Tuning a nanobody against a Brachyspira PqqD chaperone

The target is a PqqD family peptide modification chaperone from Brachyspira. Its site combines a strand of charged and hydrophobic residues with neighbouring helices and loops.

Target sequence: MDKKNDNILDNFLKEKDEHNFVLYVPEIIHTNWKINEKGRVLLILETNNPITKISAWLLKKKINKDIEFDELSTSAWLSIDGERCIFEIARLQKAKTDDSFKDALIRLIQFMHYIANRRWIKYKKVKSKEEVDISKL

Starting nanobody: EVQLLESGGGLVQPGGSLRLSCAASGRLSSDDSMAWFRQAPGKERELVSEIKKKDGTNYADSVKGRFTISRDNSKNTLYLQMNSLKPEDTAVYYCNATDEFAFFRINYWGQGTLVTVSS

Here is the predicted structure of the unmutated complex.
């Protein structure tokens, strides 16, 4: 029996909705991304102008970095649909691993903080606890 | 944040040599790797050579024996010594650094330096 799930549920029930981060609904705003040949998200930072070598003056338009997501982060990113809150995304993530729900949620929260801080997502609304189905923990 | 700045490109005759440099600013994690890629007109970007902290160096077959990658950790600088240059080596050469975190592999790219091998 995984007592970590019970603790997460208790915290979820105690917090006010507007202060409960796991009720926040993320939305992708960085649109320049694709799935690479490994099936992973590749997020491209800078304009999506493909590097053509035809003109040396195009070298002034830097492609500074791209970011390959790992398998779980790819799954999390692809689960962001503007409708699911973070708790619901964590449920989908839990289904892909043997991790406890608490560990899946903690990893997801760290991931969400990172990508929000980079402005790759925004939060569009906060769900209420009544909207979230907790029966399948 | 890591920034990469390439230098050393130019025009050279077939059979000549060039040494490319890539100065890295910022900090990479302990398991970083650095690489040179190139992109010729109308072609996709291809790996030329890489240097990994733990796994050593690797070269594309087309440059083995002619190119040598090296890294000066005290200067945070990557080098590519290119000997016996051929017209097919003409390309924009890009410096790449890869850094791994818990969620991501982050690829940093420089803006490129043009190498032209021509009579």
């Amino acid at each position: 029996m995984d007592k970590k799930n019970d603790n997460i549920l208790d915290n979820f029930l105690k917090e006010k909705d507007e202060h409960n981060f796991v009720l926040y609904v993320p939305e992708i705003i960085h649109t320049n991304w694709k799935i690479n040949e490994k099936g992973r998200v590749l997020l491209i930072l800078e304009t999506n102008n493909p590097i053509t070598k035809i003109s040396a003056w195009l070298l002034k338009k830097k492609i500074n970095k791209d970011i390959e997501f790992d398998e779980l982060s790819t799954s999390a990113w692809l689960s962001i649909d503007g409708e699911r809150c973070i708790f619901e995304i964590a449920r989908l993530q839990k289904a892909k691993t043997d991790d406890s729900f608490k560990d899946a949620l903690i990893r997801l929260i760290q991931f969400m903080h990172y990508i929000a801080n980079r402005r790759w997502i925004k939060y569009k609304k906060v769900k209420s606890k009544e909207e979230v189905d907790i029966s399948k923990l | 944040e890591v920034q990469l700045l390439e230098s050393g490109g130019g025009l050279v005759q077939p059979g000549g040599s060039l040494r490319l440099s890539c100065a890295a600013s910022g900090r990479l994690s302990s398991d970083d790797s650095m690489a040179w890629f190139r992109q010729a007109p109308g072609k996709e970007r291809e790996l030329v050579s890489e240097i990994k902290k733990k796994d050593g160096t690797n070269y594309a077959d087309s440059v083995k024996g002619r190119f040598t990658i090296s890294r000066d950790n005290s200067k945070n600088t990557l080098y590519l010594q290119m000997n016996s240059l051929k017209p097919e080596d003409t390309a924009v050469y890009y410096c790449n650094a890869t850094d791994e975190f818990a969620f991501f592999r982050i690829n940093y790219w420089g803006q490129g330096t043009l190498v032209t091998v021509s009579s």

All structures and binding effects here, however plausible, are computed predictions rather than measurements. Numbering is sequential along each chain, not by an antibody scheme.

The nanobody's CDR3 loop runs alongside the target strand. Binder F103, R105, N107 and framework W109 form backbone hydrogen bonds with target D70, E68, D66 and N64, respectively. Each mutant is made from the baseline, the best design so far.

The predicted effect of I106Y with Y108S on binding is negative. In the baseline, binder I106 rests against target I67, and Y108 against target K65. Tyrosine may crowd the first spot and serine may leave the second uncovered, but the mutant cannot be placed reliably enough to tell.

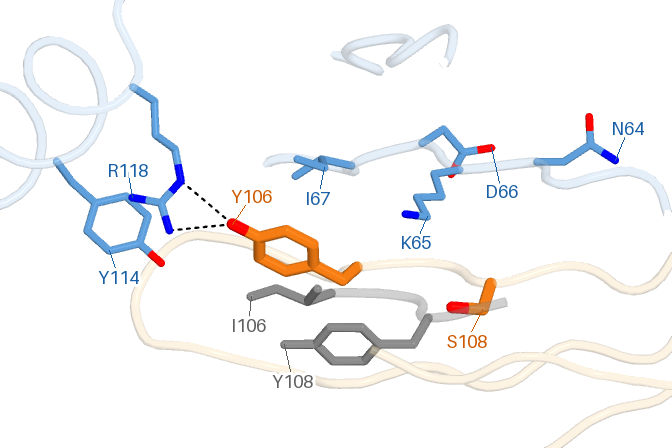
I106Y and Y108S near target K65 and I67, with old side chains gray, new ones orange and target residues blue. Dashes in these pictures mark polar contacts in a single prediction; the description keeps to bonds found in a majority of the models.

With F103L and F104T, the binder is predicted to bind far less tightly. Binder F103 lies against target R107, Q110 and F111, while F104 meets target I67, F69, F111, Y114 and W120. Removing both rings plausibly costs hydrophobic contact, though the new arrangement is uncertain.

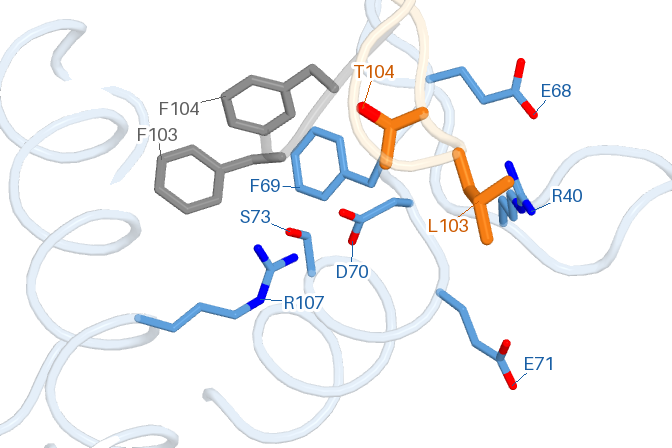
F103L and F104T laid onto the baseline pose, near target F69, D70 and R107.

Introduce I106E and N107V, and what you get is a predicted decline in binding. No dependable structure emerges. Glutamate would put a charge beside the target's hydrophobic I67, and valine cannot reproduce asparagine's side-chain hydrogen bond to target D66.

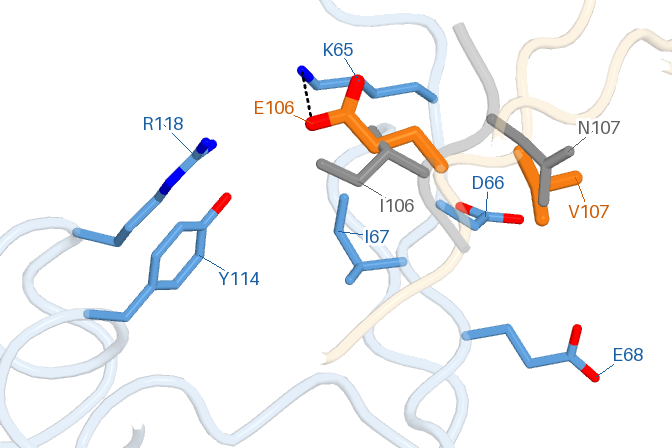
I106E and N107V near target D66, I67 and E68.

The binder is modified through F103L and Y108L, and its computed affinity falls. Both positions stay hydrophobic, so perhaps flat rings fit target F111 and K65 better than branched leucines do. The mutant's position is too uncertain to confirm this.

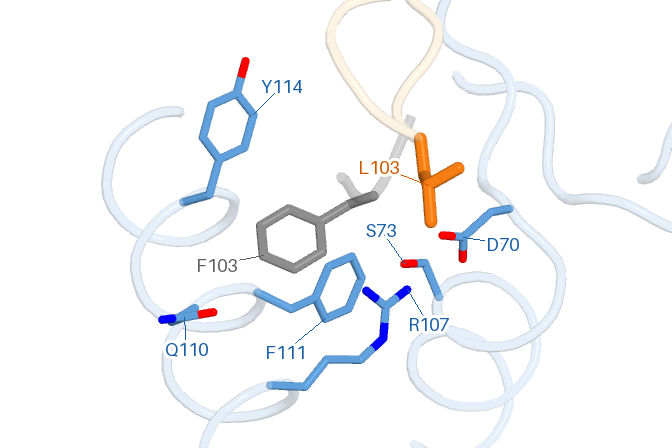
F103L laid onto the baseline pose, near target R107, Q110 and F111.

Computed for F103M with F104K: much weaker binding, without a trustworthy structure. Methionine replaces the ring lying on the target helix, while lysine would bring a charge among target I67, F69 and W120. Burying an unpaired charge is generally costly.

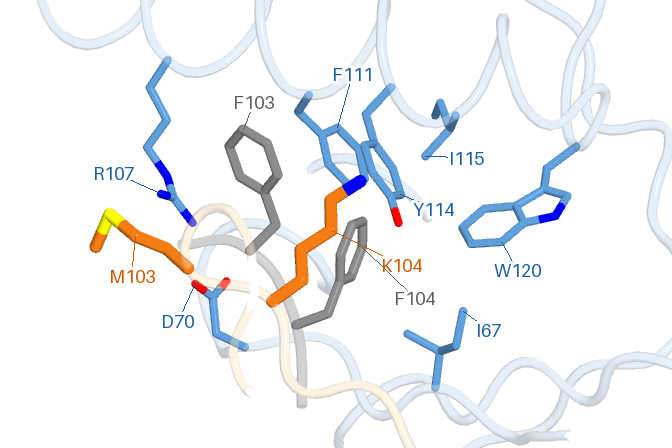
F103M and F104K laid onto the baseline pose, near target I67, F111 and W120.

For F103L with Y108E, predicted binding deteriorates sharply relative to the baseline. The earlier F103L and Y108L mutant loses less, so glutamate seems to suit position 108 less than leucine does. The new contacts are unresolved, but covering the hydrocarbon stem of target K65 may matter more than matching its charge.

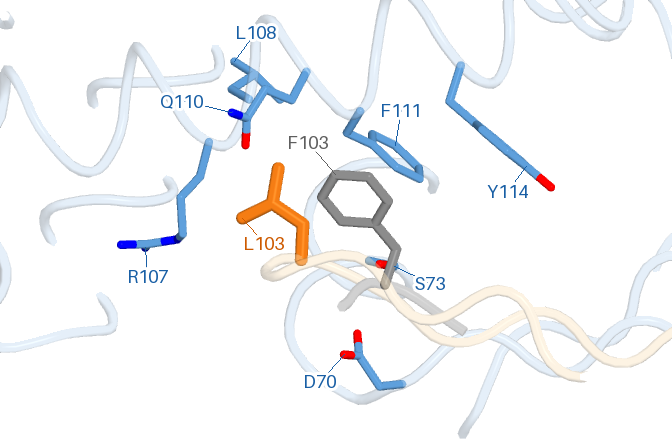
F103L near target R107, Q110, F111 and Y114.

The predicted effect of F104V with N107H is about neutral, so the starting design remains the baseline. Valine keeps target I67, F69 and Y114 but loses F111 and W120. Histidine retains the backbone bond to target D66 and moves its side-chain hydrogen bond to E68. Either the ring at 104 is dispensable or histidine offsets its loss.

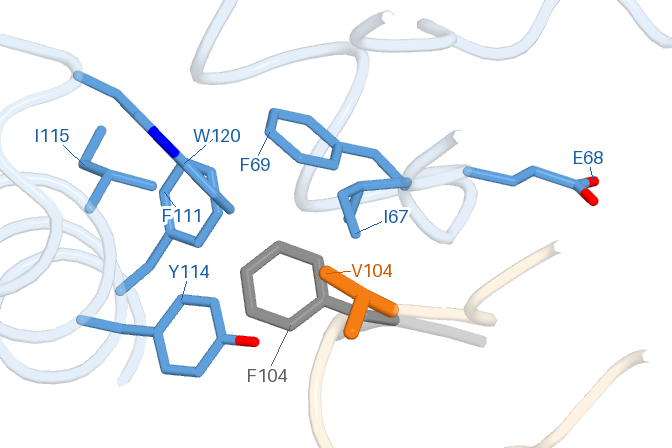
F104V near target I67, F69 and Y114.

With A102P and N107H, the binder is predicted to bind more tightly, and both substitutions enter the baseline. Histidine again bonds to target E68 while keeping the backbone pairing with D66. Binder position 102 has no lasting target contact before or after, although proline may stiffen the loop. Their separate contributions are unknown.

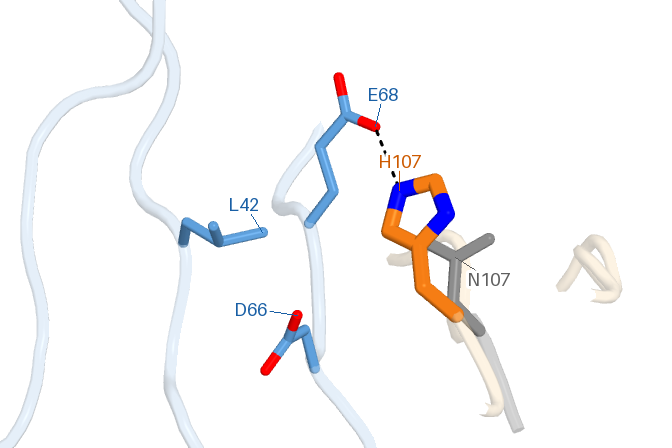
N107H near target L42, D66 and E68.

Introduce S33N and M34V, and you get no real shift in predicted binding. These CDR1 positions do not consistently touch the target in either form, and neither substitution is kept.

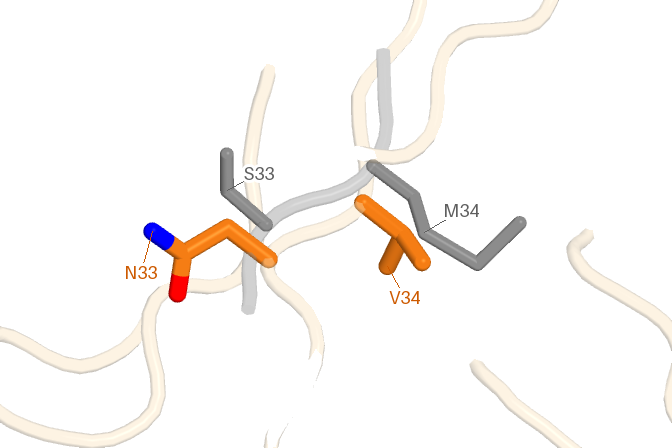
S33N and M34V, with no target residue close enough to draw.

When the binder takes R105H and Y108I, its modelled affinity falls steeply. Histidine keeps the backbone bond to target E68 but loses arginine's salt bridge and packing there, while isoleucine only grazes target N64 and K65. The binder shifts, and its Q111 bonds to the backbone of target K62. Neither that bond nor removing a positive charge near target K38 appears to compensate.

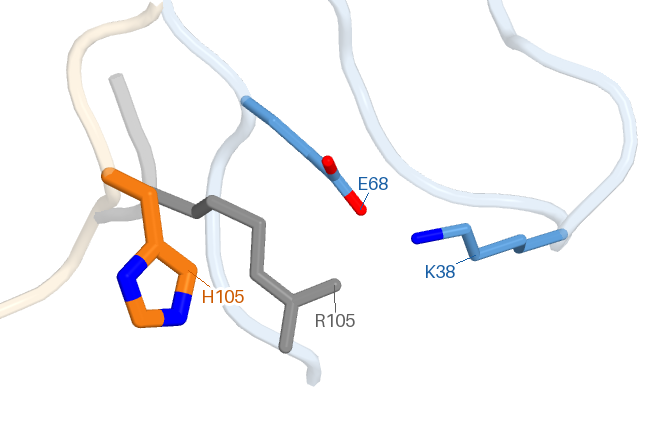
R105H near target K38 and E68.

Computed for I106R with Y108N: weaker binding. Binder I106 touches both target K65 and I67 in this baseline, whereas arginine keeps only I67. Asparagine replaces tyrosine's packing against K65 with a hydrogen bond, again suggesting that this lysine favors nonpolar cover.

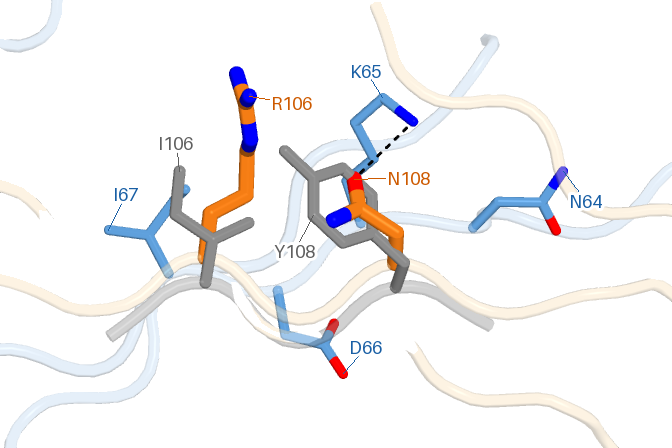
I106R and Y108N near target K65 and I67.

For F104Y with R105T, predicted binding stays roughly unchanged, and the baseline stands. The binder nevertheless docks differently. Tyrosine lies against target L72, S73, R107, L108 and F111 and hydrogen bonds to Q93, while position 105 leaves target E68 for D70 and S73. Similar outcomes can hide different interfaces.

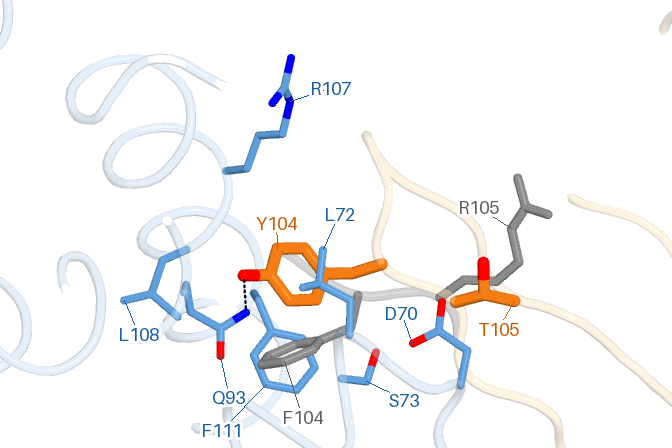
F104Y and R105T near target D70, S73 and Q93, with the old binder laid onto the new pose.

The predicted effect of F101R with F104A is positive, and both are carried forward. Alanine keeps only target F69 from phenylalanine's broad hydrophobic patch, and binder position 101 makes no stable contact with the target either way. The contacts do not explain the gain, but a large side chain at 104 is evidently unnecessary here.

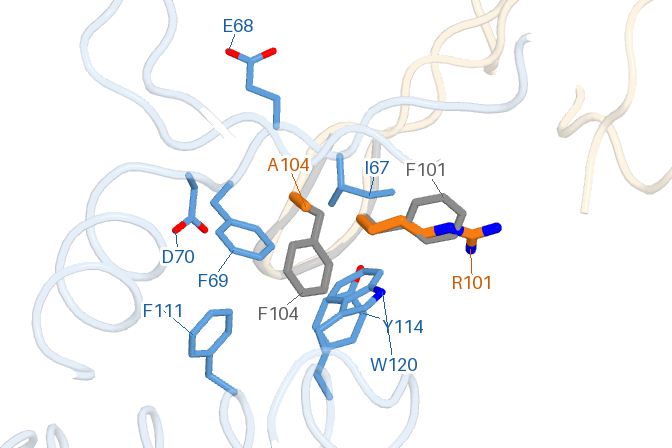
F101R and F104A, with target I67, F69, F111 and W120.

With D55G and D99I, the binder is expected to bind more tightly, making this the new baseline. Neither position, in CDR2 and CDR3 respectively, steadily contacts the target before or after. Binder R105 trades its salt bridge with target E68 for packing. Altered loop shape or reduced negative charge might help, but the contacts offer no clear cause.

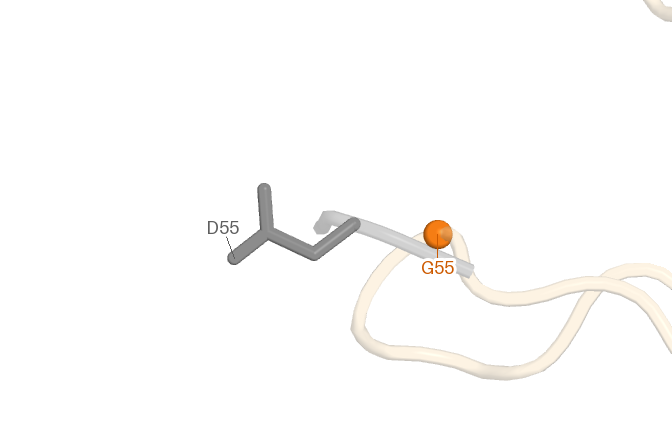
D55G, with no target residue close enough to draw.

Introduce T98N and H107Y, and you get a large decline in predicted binding. Binder position 98 stays out of steady contact, but tyrosine pairs its backbone with target E68 instead of D66. As the binder shifts, its F103 loses bonds to target D70 and S73, and A104 leaves target F69, although binder E1 gains target Y114 and R118. The larger ring may push the strands out of register.

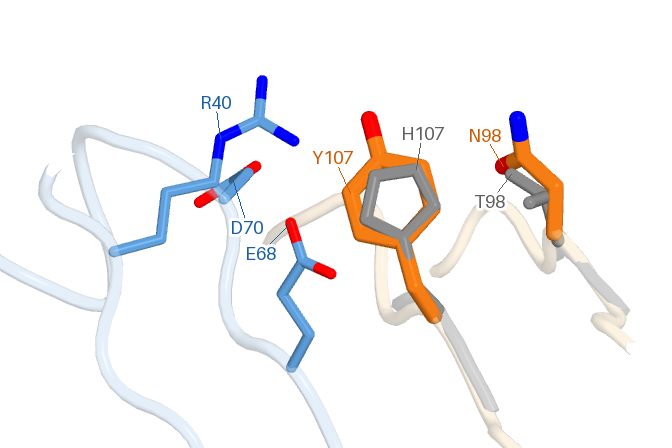
T98N and H107Y, with target R40, E68 and D70 and the old binder laid onto the new pose.

The binder is modified through D31E and D32Y, and its computed affinity holds about steady. These CDR1 residues form no persistent target contacts, old or new. Binder R105 regains its salt bridge to target E68 in place of packing, and the baseline stays as it is.

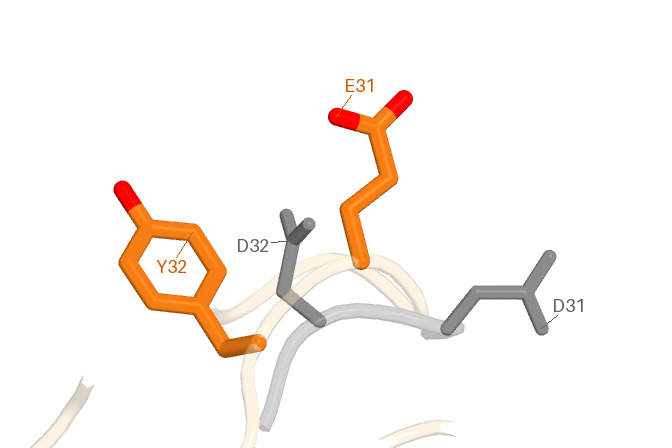
D31E and D32Y, with no target residue close enough to draw.

The best design carries D55G, D99I, F101R, A102P, F104A and N107H. It is predicted to bind far better than the start, with a confidently modelled interface.

Final nanobody: EVQLLESGGGLVQPGGSLRLSCAASGRLSSDDSMAWFRQAPGKERELVSEIKKKGGTNYADSVKGRFTISRDNSKNTLYLQMNSLKPEDTAVYYCNATIERPFARIHYWGQGTLVTVSS

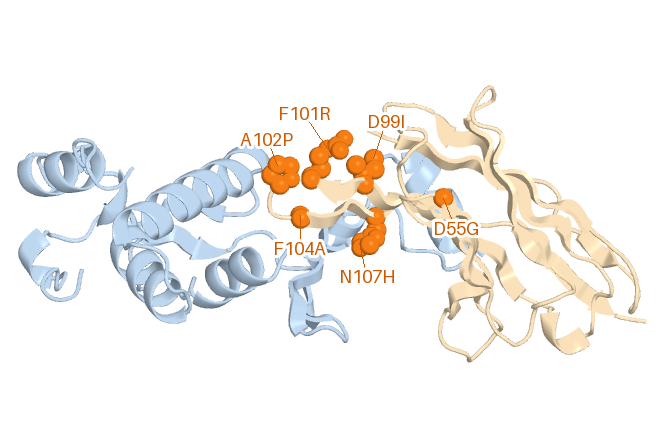
The final complex, with the target pale blue, the binder pale orange and side chains that differ from the start as orange spheres.

The predictions favor a binder whose backbone pairs in register with target N64, D66, E68 and D70. Along that stretch they favor phenylalanine at 103 against the target helix, arginine at 105 beside target E68, isoleucine at 106 over target K65 and I67, histidine at 107 reaching target E68, and tyrosine at 108 covering target K65. From the framework, W109 bonds to target D66 and E1 forms a salt bridge with target K65. Position 104 can be as small as alanine, and substitutions outside the contact surface can help.

The predictions disfavor replacing F103, putting charge at 106, giving up the ring at 108 or enlarging 107 to tyrosine. Because the substitutions come in pairs, these preferences for single positions remain inferences.